Substitutions in a minibinder against a bacterial Lrp/AsnC family transcriptional regulator

The target was a bacterial Lrp/AsnC family transcriptional regulator.

Target sequence: MVKIDDTDRQLLSLLRDNARTPLATLAQKVRVSRGTVQNRLRKLEDAGVITGYTVRLRPDSEPQRIRAWMSIAVEGNGAPAVIRALRGEAAVGTLHSTNGRWDIVAEVRAESLEAFDAALGRIRLTPGIAATETSLLLSTYKA

Starting binder sequence: QSFREVYREMRAELRELARRNPDSRRLRRAVRRMTRAERDGSEEAYLNEQLAAVVLFYELRGRDPRYVGPDLKRRAIRAFDAFIRQ

Backbone model:
Amino acid sequence: MVKIDDTDRQLLSLLRDNARTPLATLAQKVRVSRGTVQNRLRKLEDAGVITGYTVRLRPDSEPQRIRAWMSIAVEGNGAPAVIRALRGEAAVGTLHSTNGRWDIVAEVRAESLEAFDAALGRIRLTPGIAATETSLLLSTYKA
Amino acid sequence: QSFREVYREMRAELRELARRNPDSRRLRRAVRRMTRAERDGSEEAYLNEQLAAVVLFYELRGRDPRYVGPDLKRRAIRAFDAFIRQ
Repeated sequence: MVKIDDTDRQLLSLLRDNARTPLATLAQKVRVSRGTVQNRLRKLEDAGVITGYTVRLRPDSEPQRIRAWMSIAVEGNGAPAVIRALRGEAAVGTLHSTNGRWDIVAEVRAESLEAFDAALGRIRLTPGIAATETSLLLSTYKA
Repeated sequence: QSFREVYREMRAELRELARRNPDSRRLRRAVRRMTRAERDGSEEAYLNEQLAAVVLFYELRGRDPRYVGPDLKRRAIRAFDAFIRQ
């Protein structure tokens, strides 16, 4: 397991705010050399602490993406198999075990209602799922 | 077939299902919301309630395939997707 120190945490925080922050600016803010910043970022990427980079888009610039939280109840002790299957589902953006009356919650997303409907169908056919409830994310007031 | 015509068909189907299932809060709520959205005239409200109705149809059909015919669901999906592509 890679150890993350205070410098690493500061770099990650700055990049979470703006991943395009210039190298020189990162170095200045965390008070290390630019070479040190490069080495630390490479370490974090190689160790899988940084798993990737992405963009956040203004809602009207992104296709109307259908998003939902799906709550899933699993029969018996079948949760590991269901989780394994759902990890392989491209429409599943996040996947979590939880407590209470549901066993698993997942974020499902698609760029069309046709793709969304197909994804829901595939998920419900997963062996071990006893019940699902889908709550659509219609409007977002805080991200 | 137009988005509004499909919307009204979906609401009529949900209203009939609610009549047959008087204890279902989800069905009564869905019909009420769809009616309000049509009366309000907001296109955002139409999209939100049509999407919610398609998901509700899917969940009901998954429990009992007699609830919603695949033709109405398919037309609702097509109308929704055509509308958001404009």

All structures and effects on binding described here were computed predictions, not measurements.

1. V54Y, I77V, F80M and D81Y together gave a predicted loss against the starting design, which remained the incumbent. The original binder residues had all touched target Leu113, with Ile77 also reaching Glu114 and Asp117, and Asp81 hydrogen bonding to the backbone of Leu113 and Glu114. The variant could not be placed reliably on the target. The fit around Leu113 may have been disrupted, but no single substitution could be blamed.

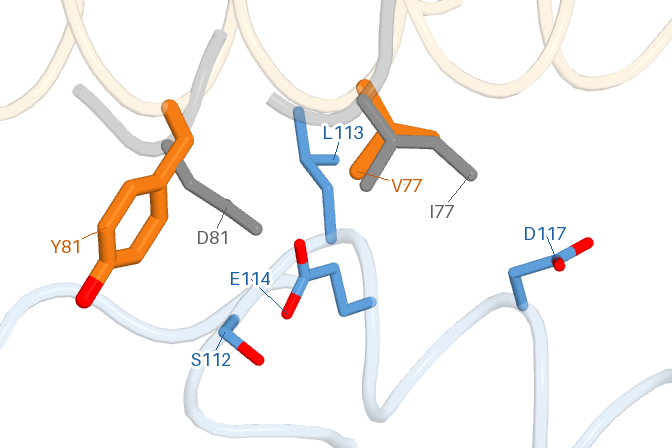
D81Y and I77V beside target Ser112, Leu113, Glu114 and Asp117, with old side chains gray, new ones orange and target residues blue. Dashes in these pictures mark polar contacts in a single prediction; the text counts only contacts that most of the models share.

2. With E59Y and I77K, predicted binding was weaker. Binder Glu59 had formed a salt bridge with target Arg124 and hydrogen bonds to the backbone and side chain of Thr134. Tyrosine removed that carboxylate, while lysine put a charge where binder Ile77 had rested against target Leu113. Either could have hurt, though the variant's position was too uncertain to show new contacts.

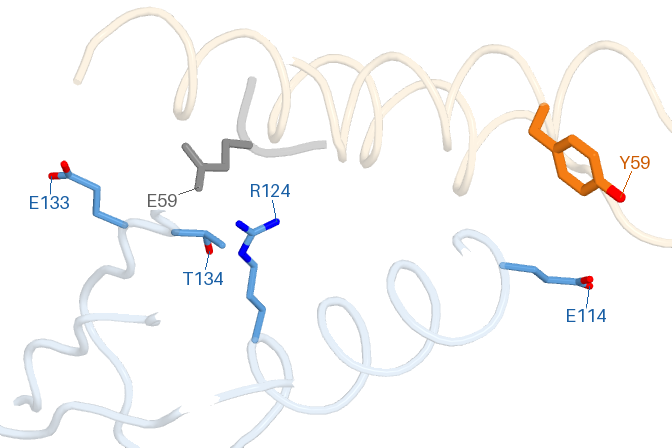
E59Y, laid onto the earlier design's pose, with target Arg124, Glu133 and Thr134.

3. Y58R and A76G improved the modelled interface, and this variant became the incumbent. In the binder's third helix, Tyr58 had lain against target Asp117, Leu120, Gly121 and Arg124, hydrogen bonding to the Gly121 backbone. Arg58 kept the Leu120 contact and engaged Asp117 through a salt bridge and a bond to its backbone. Charge pairing was a plausible cause, although A76G, which had no persistent target contact before or after, was not tested separately.

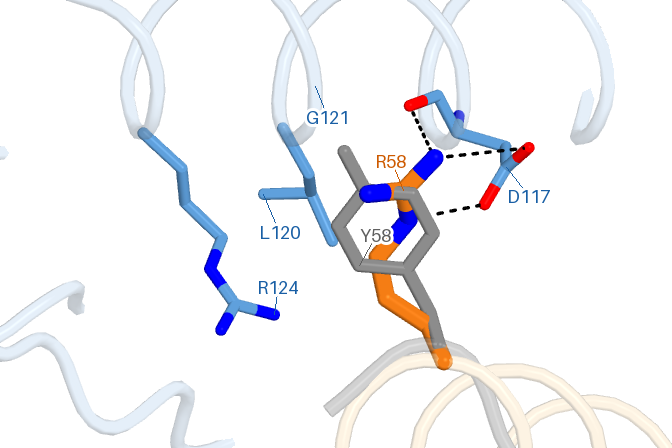
Y58R with target Asp117, Leu120, Gly121 and Arg124.

4. The variant carrying N48S and R58H was expected to be a weaker binder than the incumbent. Binder Ser48 still touched target Leu138, as asparagine had. His58 hydrogen bonded to target Asp117 and Arg124 and touched Leu120, but the salt bridge was gone. A shorter, mostly neutral histidine probably suited the aspartate less well, though N48S may have contributed. An added hydrogen bond from binder Glu59 to target Thr134 did not make up the difference.

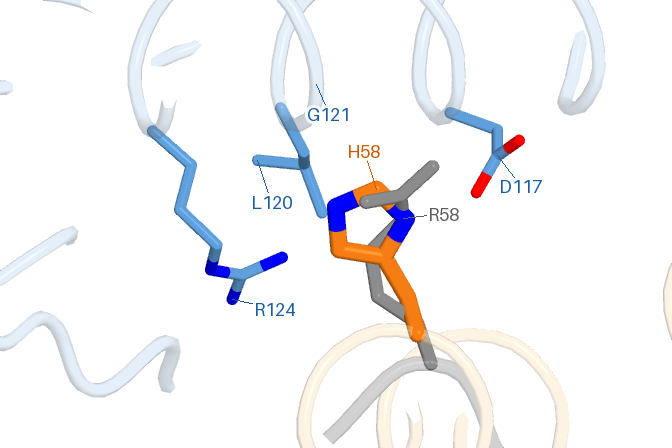
R58H with target Asp117, Leu120, Gly121 and Arg124.

5. Combining A52S, R58Y, F80L and D81Y produced a large predicted loss. Binder Ala52 had only grazed target Leu136, but the other substitutions removed the charge paired with target Asp117, the aromatic ring against Leu113, and the carboxylate bonded to the Leu113 and Glu114 backbone. No dependable binding arrangement emerged, perhaps because several anchors went at once.

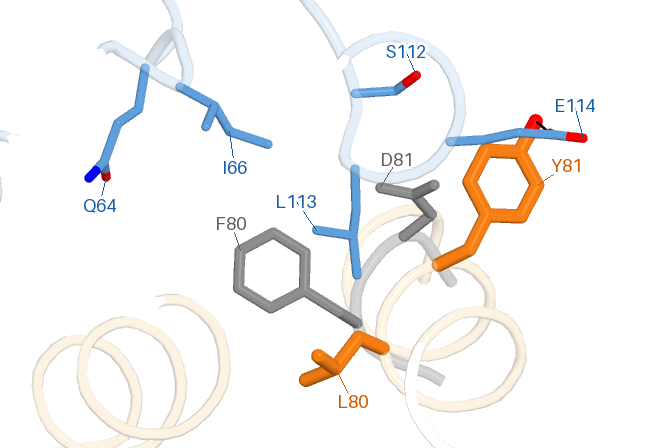
D81Y and F80L with target Ile66, Ser112, Leu113 and Glu114.

6. P65Y alone made the modelled interface deteriorate sharply. Binder Pro65 sat in a loop without lasting target contact, yet replacing it left the binder's placement uncertain. The contacts did not explain this. Proline restricts the backbone, so it may have helped shape the loop between the third and fourth helices, which both faced the target.

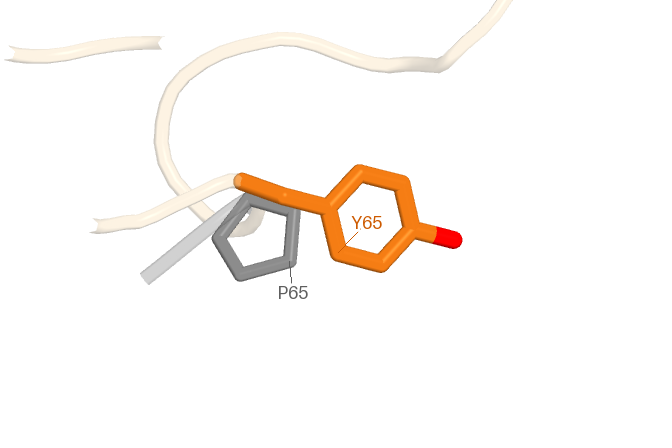
P65Y, laid onto the earlier design's pose, with no target residue near enough to draw.

7. R58Y paired with F80Y weakened predicted binding. Binder Tyr58 touched target Leu120 and Arg124 and hydrogen bonded to the Leu120 backbone, but gave up arginine's salt bridge to Asp117. Binder Tyr80 met target Leu113 as phenylalanine had. The contacts therefore pointed to position 58, in line with variants 3 and 4, without isolating it.

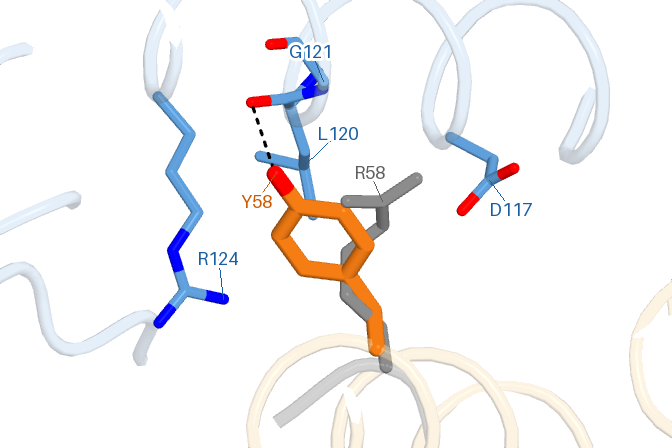
R58Y with target Asp117, Leu120, Gly121 and Arg124.

8. G62W brought a predicted gain and was carried forward. Near the end of the binder's third helix, Gly62 had scarcely reached target Arg124, whereas Trp62 lay against both Arg124 and Leu125. As the only substitution, it could take the credit. The broad indole ring probably covered surface that glycine had left open, since it suits both leucine and the long, flat-tipped side chain of arginine.

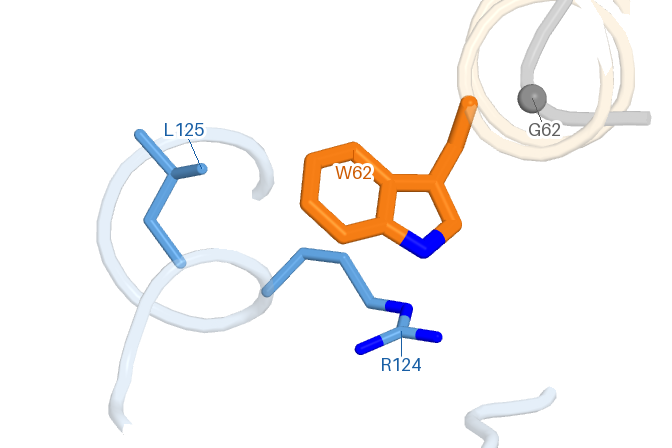
G62W with target Arg124 and Leu125.

9. After F57G and G69S, predicted binding was far weaker. Neither binder Phe57 in the third helix nor Gly69 in the loop had consistently touched the target, so lost contacts did not explain why the variant had no reliable placement. Replacing a large hydrophobic residue with glycine can leave a cavity and loosen a helix, which may have undermined the binder's own fold.

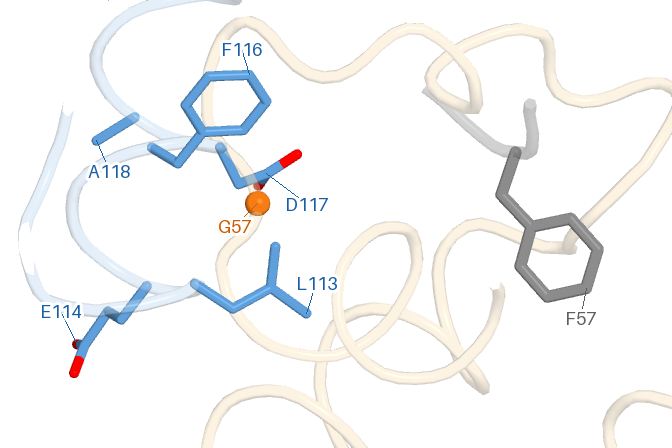
F57G, laid onto the earlier design's pose, with target Leu113, Phe116 and Asp117.

10. E44P, A52G, K73R and D81S led to a large predicted loss. Binder Glu44 and Ala52 had only brushed target Ser139 and Leu136, while Lys73 had paired with target Asp117 and Asp81 had bonded to the target backbone. The new complex was too uncertain to interpret. Proline and glycine could have destabilized the third helix, and serine may have been too short to replace Asp81.

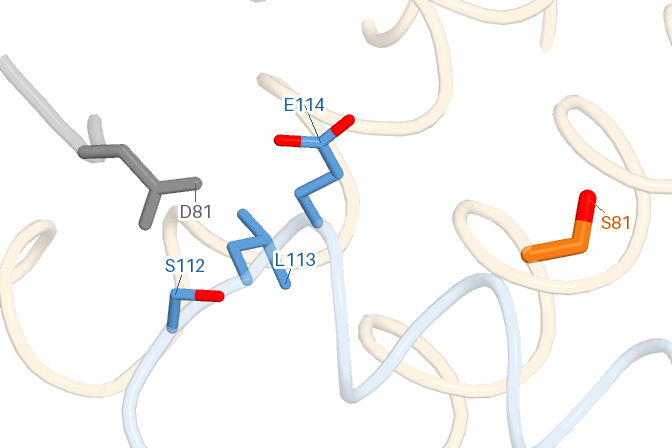
D81S, laid onto the earlier design's pose, with target Ser112, Leu113 and Glu114.

11. With D64G, the modelled interface deteriorated. This binder loop position had no sustained target contact as either residue. Elsewhere, binder Glu59 gained a hydrogen bond to target Thr134 and Lys73 settled against target Asp117, but binder Arg61 came close to the similarly charged target Arg124. A looser loop may have allowed that unfavorable approach, although the link was indirect.

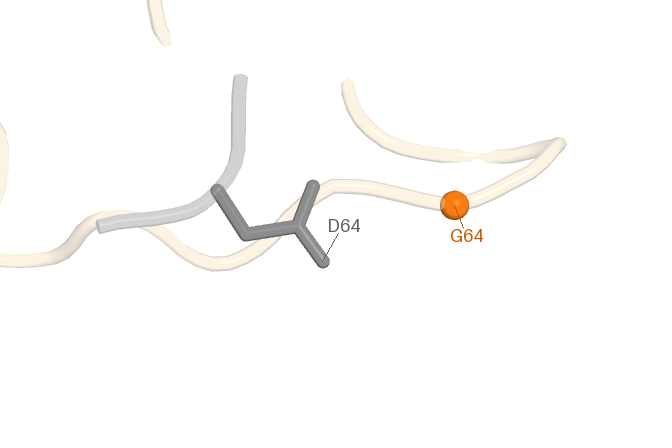
D64G, with the old binder laid onto the new pose and no target residue near enough to draw.

12. L51A and K73L strengthened predicted binding, giving a new incumbent. Binder Leu51 had touched target Ile66, Leu113 and Leu136, whereas Ala51 kept only Leu113, and Leu73 lost lysine's salt bridge to target Asp117. Binder Val55 and Arg58 also lost contact with target Leu136 and Leu120, respectively. In exchange, binder Arg26 bonded to the backbone of target Thr134, and Glu59 gained contact with Glu133 and a hydrogen bond to Thr134. The smaller alanine may have let the binder settle toward that target strand, but neither substitution was tested alone.

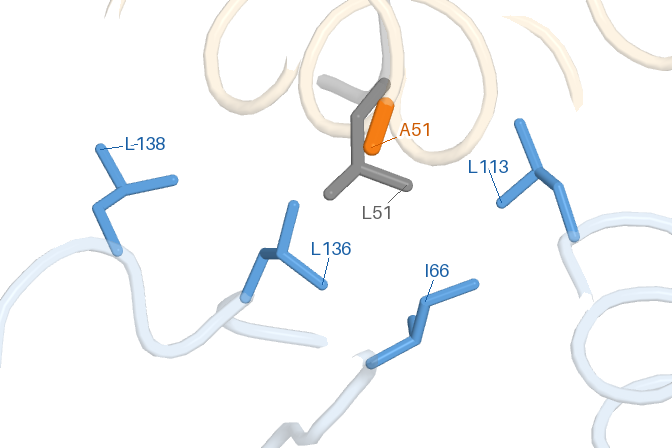
L51A with target Ile66, Leu113, Leu136 and Leu138.

13. T35E, E49Q, G69S and F80Y yielded a predicted gain, and all were kept. Binder Tyr80 touched target Ile66 and Leu113 just as Phe80 had, position 49 still only skimmed target Leu138, and positions 35 and 69 made no regular contact. Binder Arg26 lost its bond to target Thr134, so the contacts offered no clear reason for the gain. G69S and F80Y had both appeared in variants with predicted losses, a reminder that a group's outcome need not apply to each member.

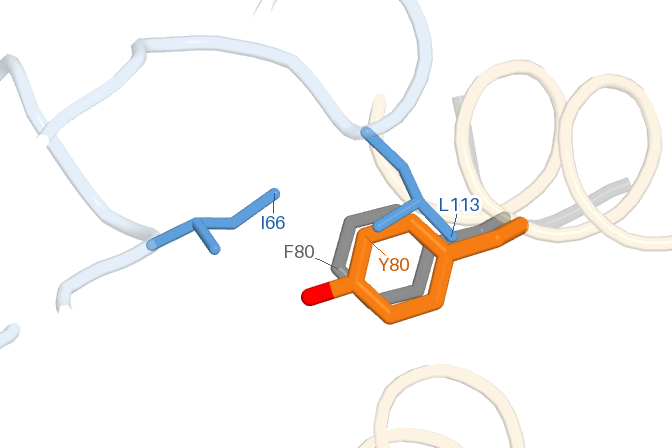
F80Y with target Ile66 and Leu113.

14. R11L left predicted binding essentially unchanged, and the incumbent stayed. Neither arginine nor leucine at this position in the binder's first helix engaged the target, consistent with the lack of effect from removing the charge.

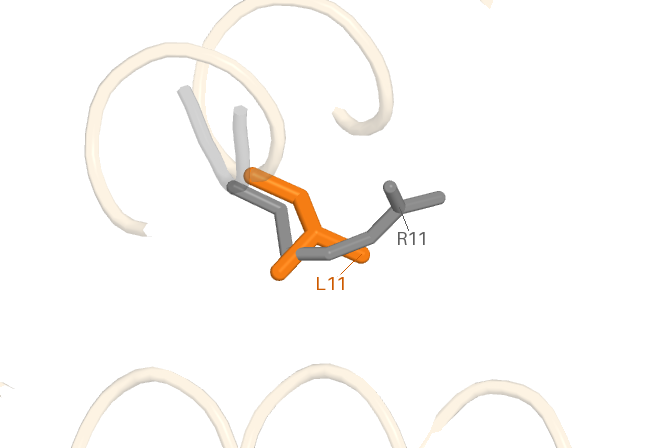
R11L, with no target residue near enough to draw.

15. With R25E and P65Y, the design was expected to be a weaker binder. Neither binder position, in the second helix and the loop respectively, held a target contact before or after, leaving no direct explanation. The result fitted a structural role for Pro65, though the loss was smaller than in variant 6 and the charge reversal may also have mattered.

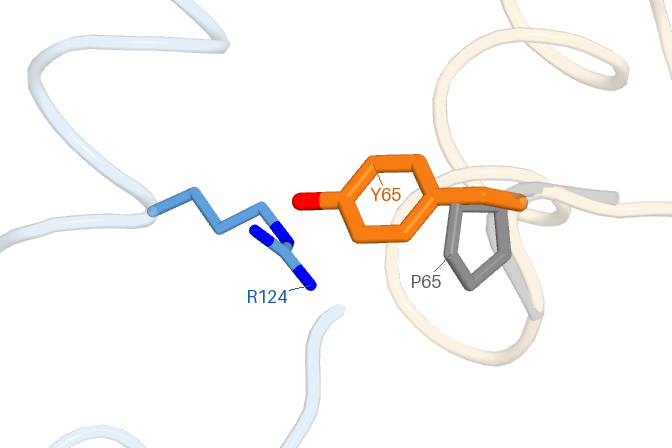
P65Y with target Arg124.

16. E59L and D81Q made predicted binding far weaker. Binder Glu59 had touched target Glu133 and hydrogen bonded to Thr134, while Asp81 had bonded to the backbone of target Leu113 and Glu114. The variant found no trustworthy position on the target. A leucine side chain cannot make such bonds, and neutral glutamine probably suited the exposed backbone amides at the start of a helix less well than aspartate. Their separate costs remained unknown.

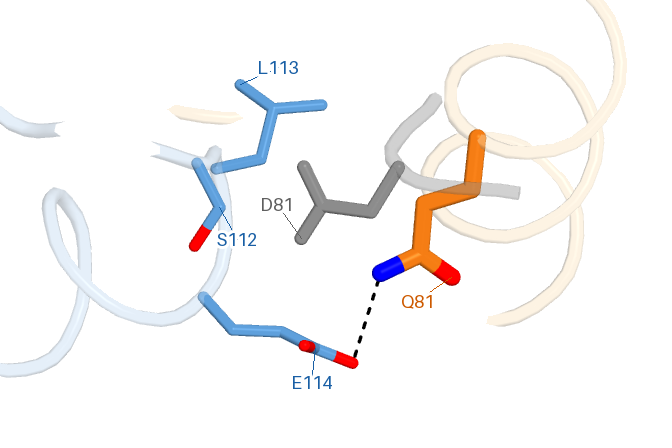
D81Q with target Ser112, Leu113 and Glu114.

17. R61E, W62F, P65Y and I84V resulted in a predicted loss. In the incumbent, binder Trp62 lay against target Leu120 and Arg124; Phe62 kept Arg124 but exchanged Leu120 for Ala131. Binder Val84 retained isoleucine's contact with target Arg65, positions 61 and 65 made no lasting contact, and Arg58 added packing against target Asp117. The smaller ring may have fitted less well, but P65Y had already given a predicted loss alone and could have accounted for this one.

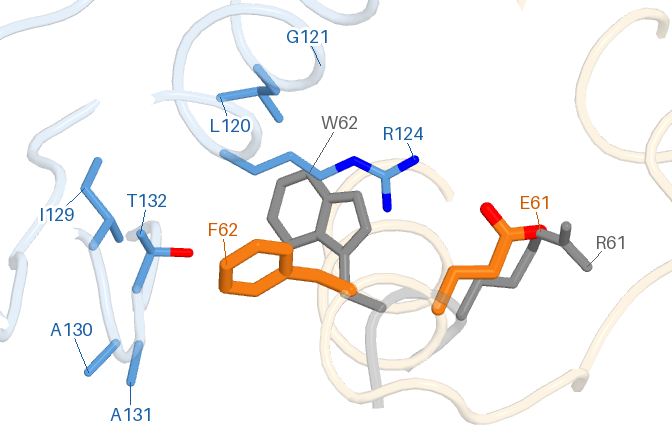
W62F and R61E with target Leu120, Arg124 and Ala131.

The best design was variant 13, carrying T35E, E49Q, L51A, Y58R, G62W, G69S, K73L, A76G and F80Y. Its interface was modelled with confidence, and its predicted binding was far stronger than that of the starting design.

Final binder sequence: QSFREVYREMRAELRELARRNPDSRRLRRAVRRMERAERDGSEEAYLNQQAAAVVLFRELRWRDPRYVSPDLLRRGIRAYDAFIRQ

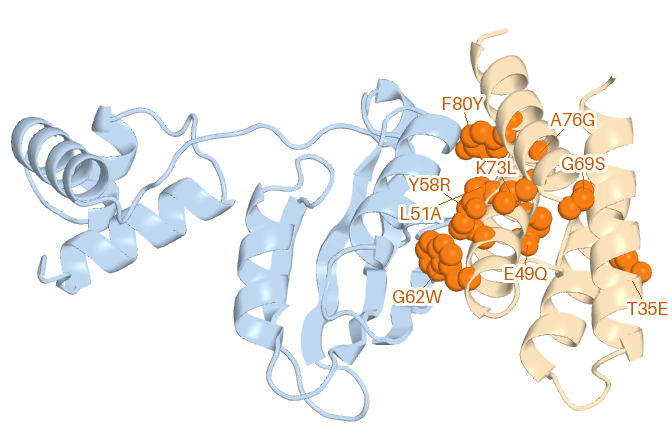
The whole final complex, with the target pale blue, the binder pale orange and side chains that differ from the start as orange spheres.

The predictions favored a hydrophobic center built from the binder's third and fourth helices. Binder Ala51, Val54, Ile77 and Tyr80 gathered around target Leu113, with a small side chain sufficient at 51 and either phenylalanine or tyrosine making the contacts at 80. Binder Val55 met target Phe116, Leu120, Thr134 and Leu136, while Asn48 and Ile84 touched target Leu138 and Arg65. A large aromatic at binder position 62, finally lying against target Leu120 and Arg124, gave the only predicted gain traced to a single substitution.

Around that center, the predictions favored binder Arg58 paired with target Asp117, binder Glu59 hydrogen bonded to target Thr134, and binder Asp81 bonded to the target backbone at Leu113 and Glu114, despite the nearby like charge of Glu114. Every variant that replaced one of these binder residues was predicted to bind more weakly, although each carried other substitutions too. The salt bridge from binder Lys73 was dispensable, at least alongside L51A.

The predictions argued against giving up the charged side chains at binder positions 58, 59 and 81, and against replacing loop residues Asp64 and Pro65, even though these did not steadily touch the target. With less certainty, they also disfavored introducing glycine or proline into the third helix, which carried much of the interface.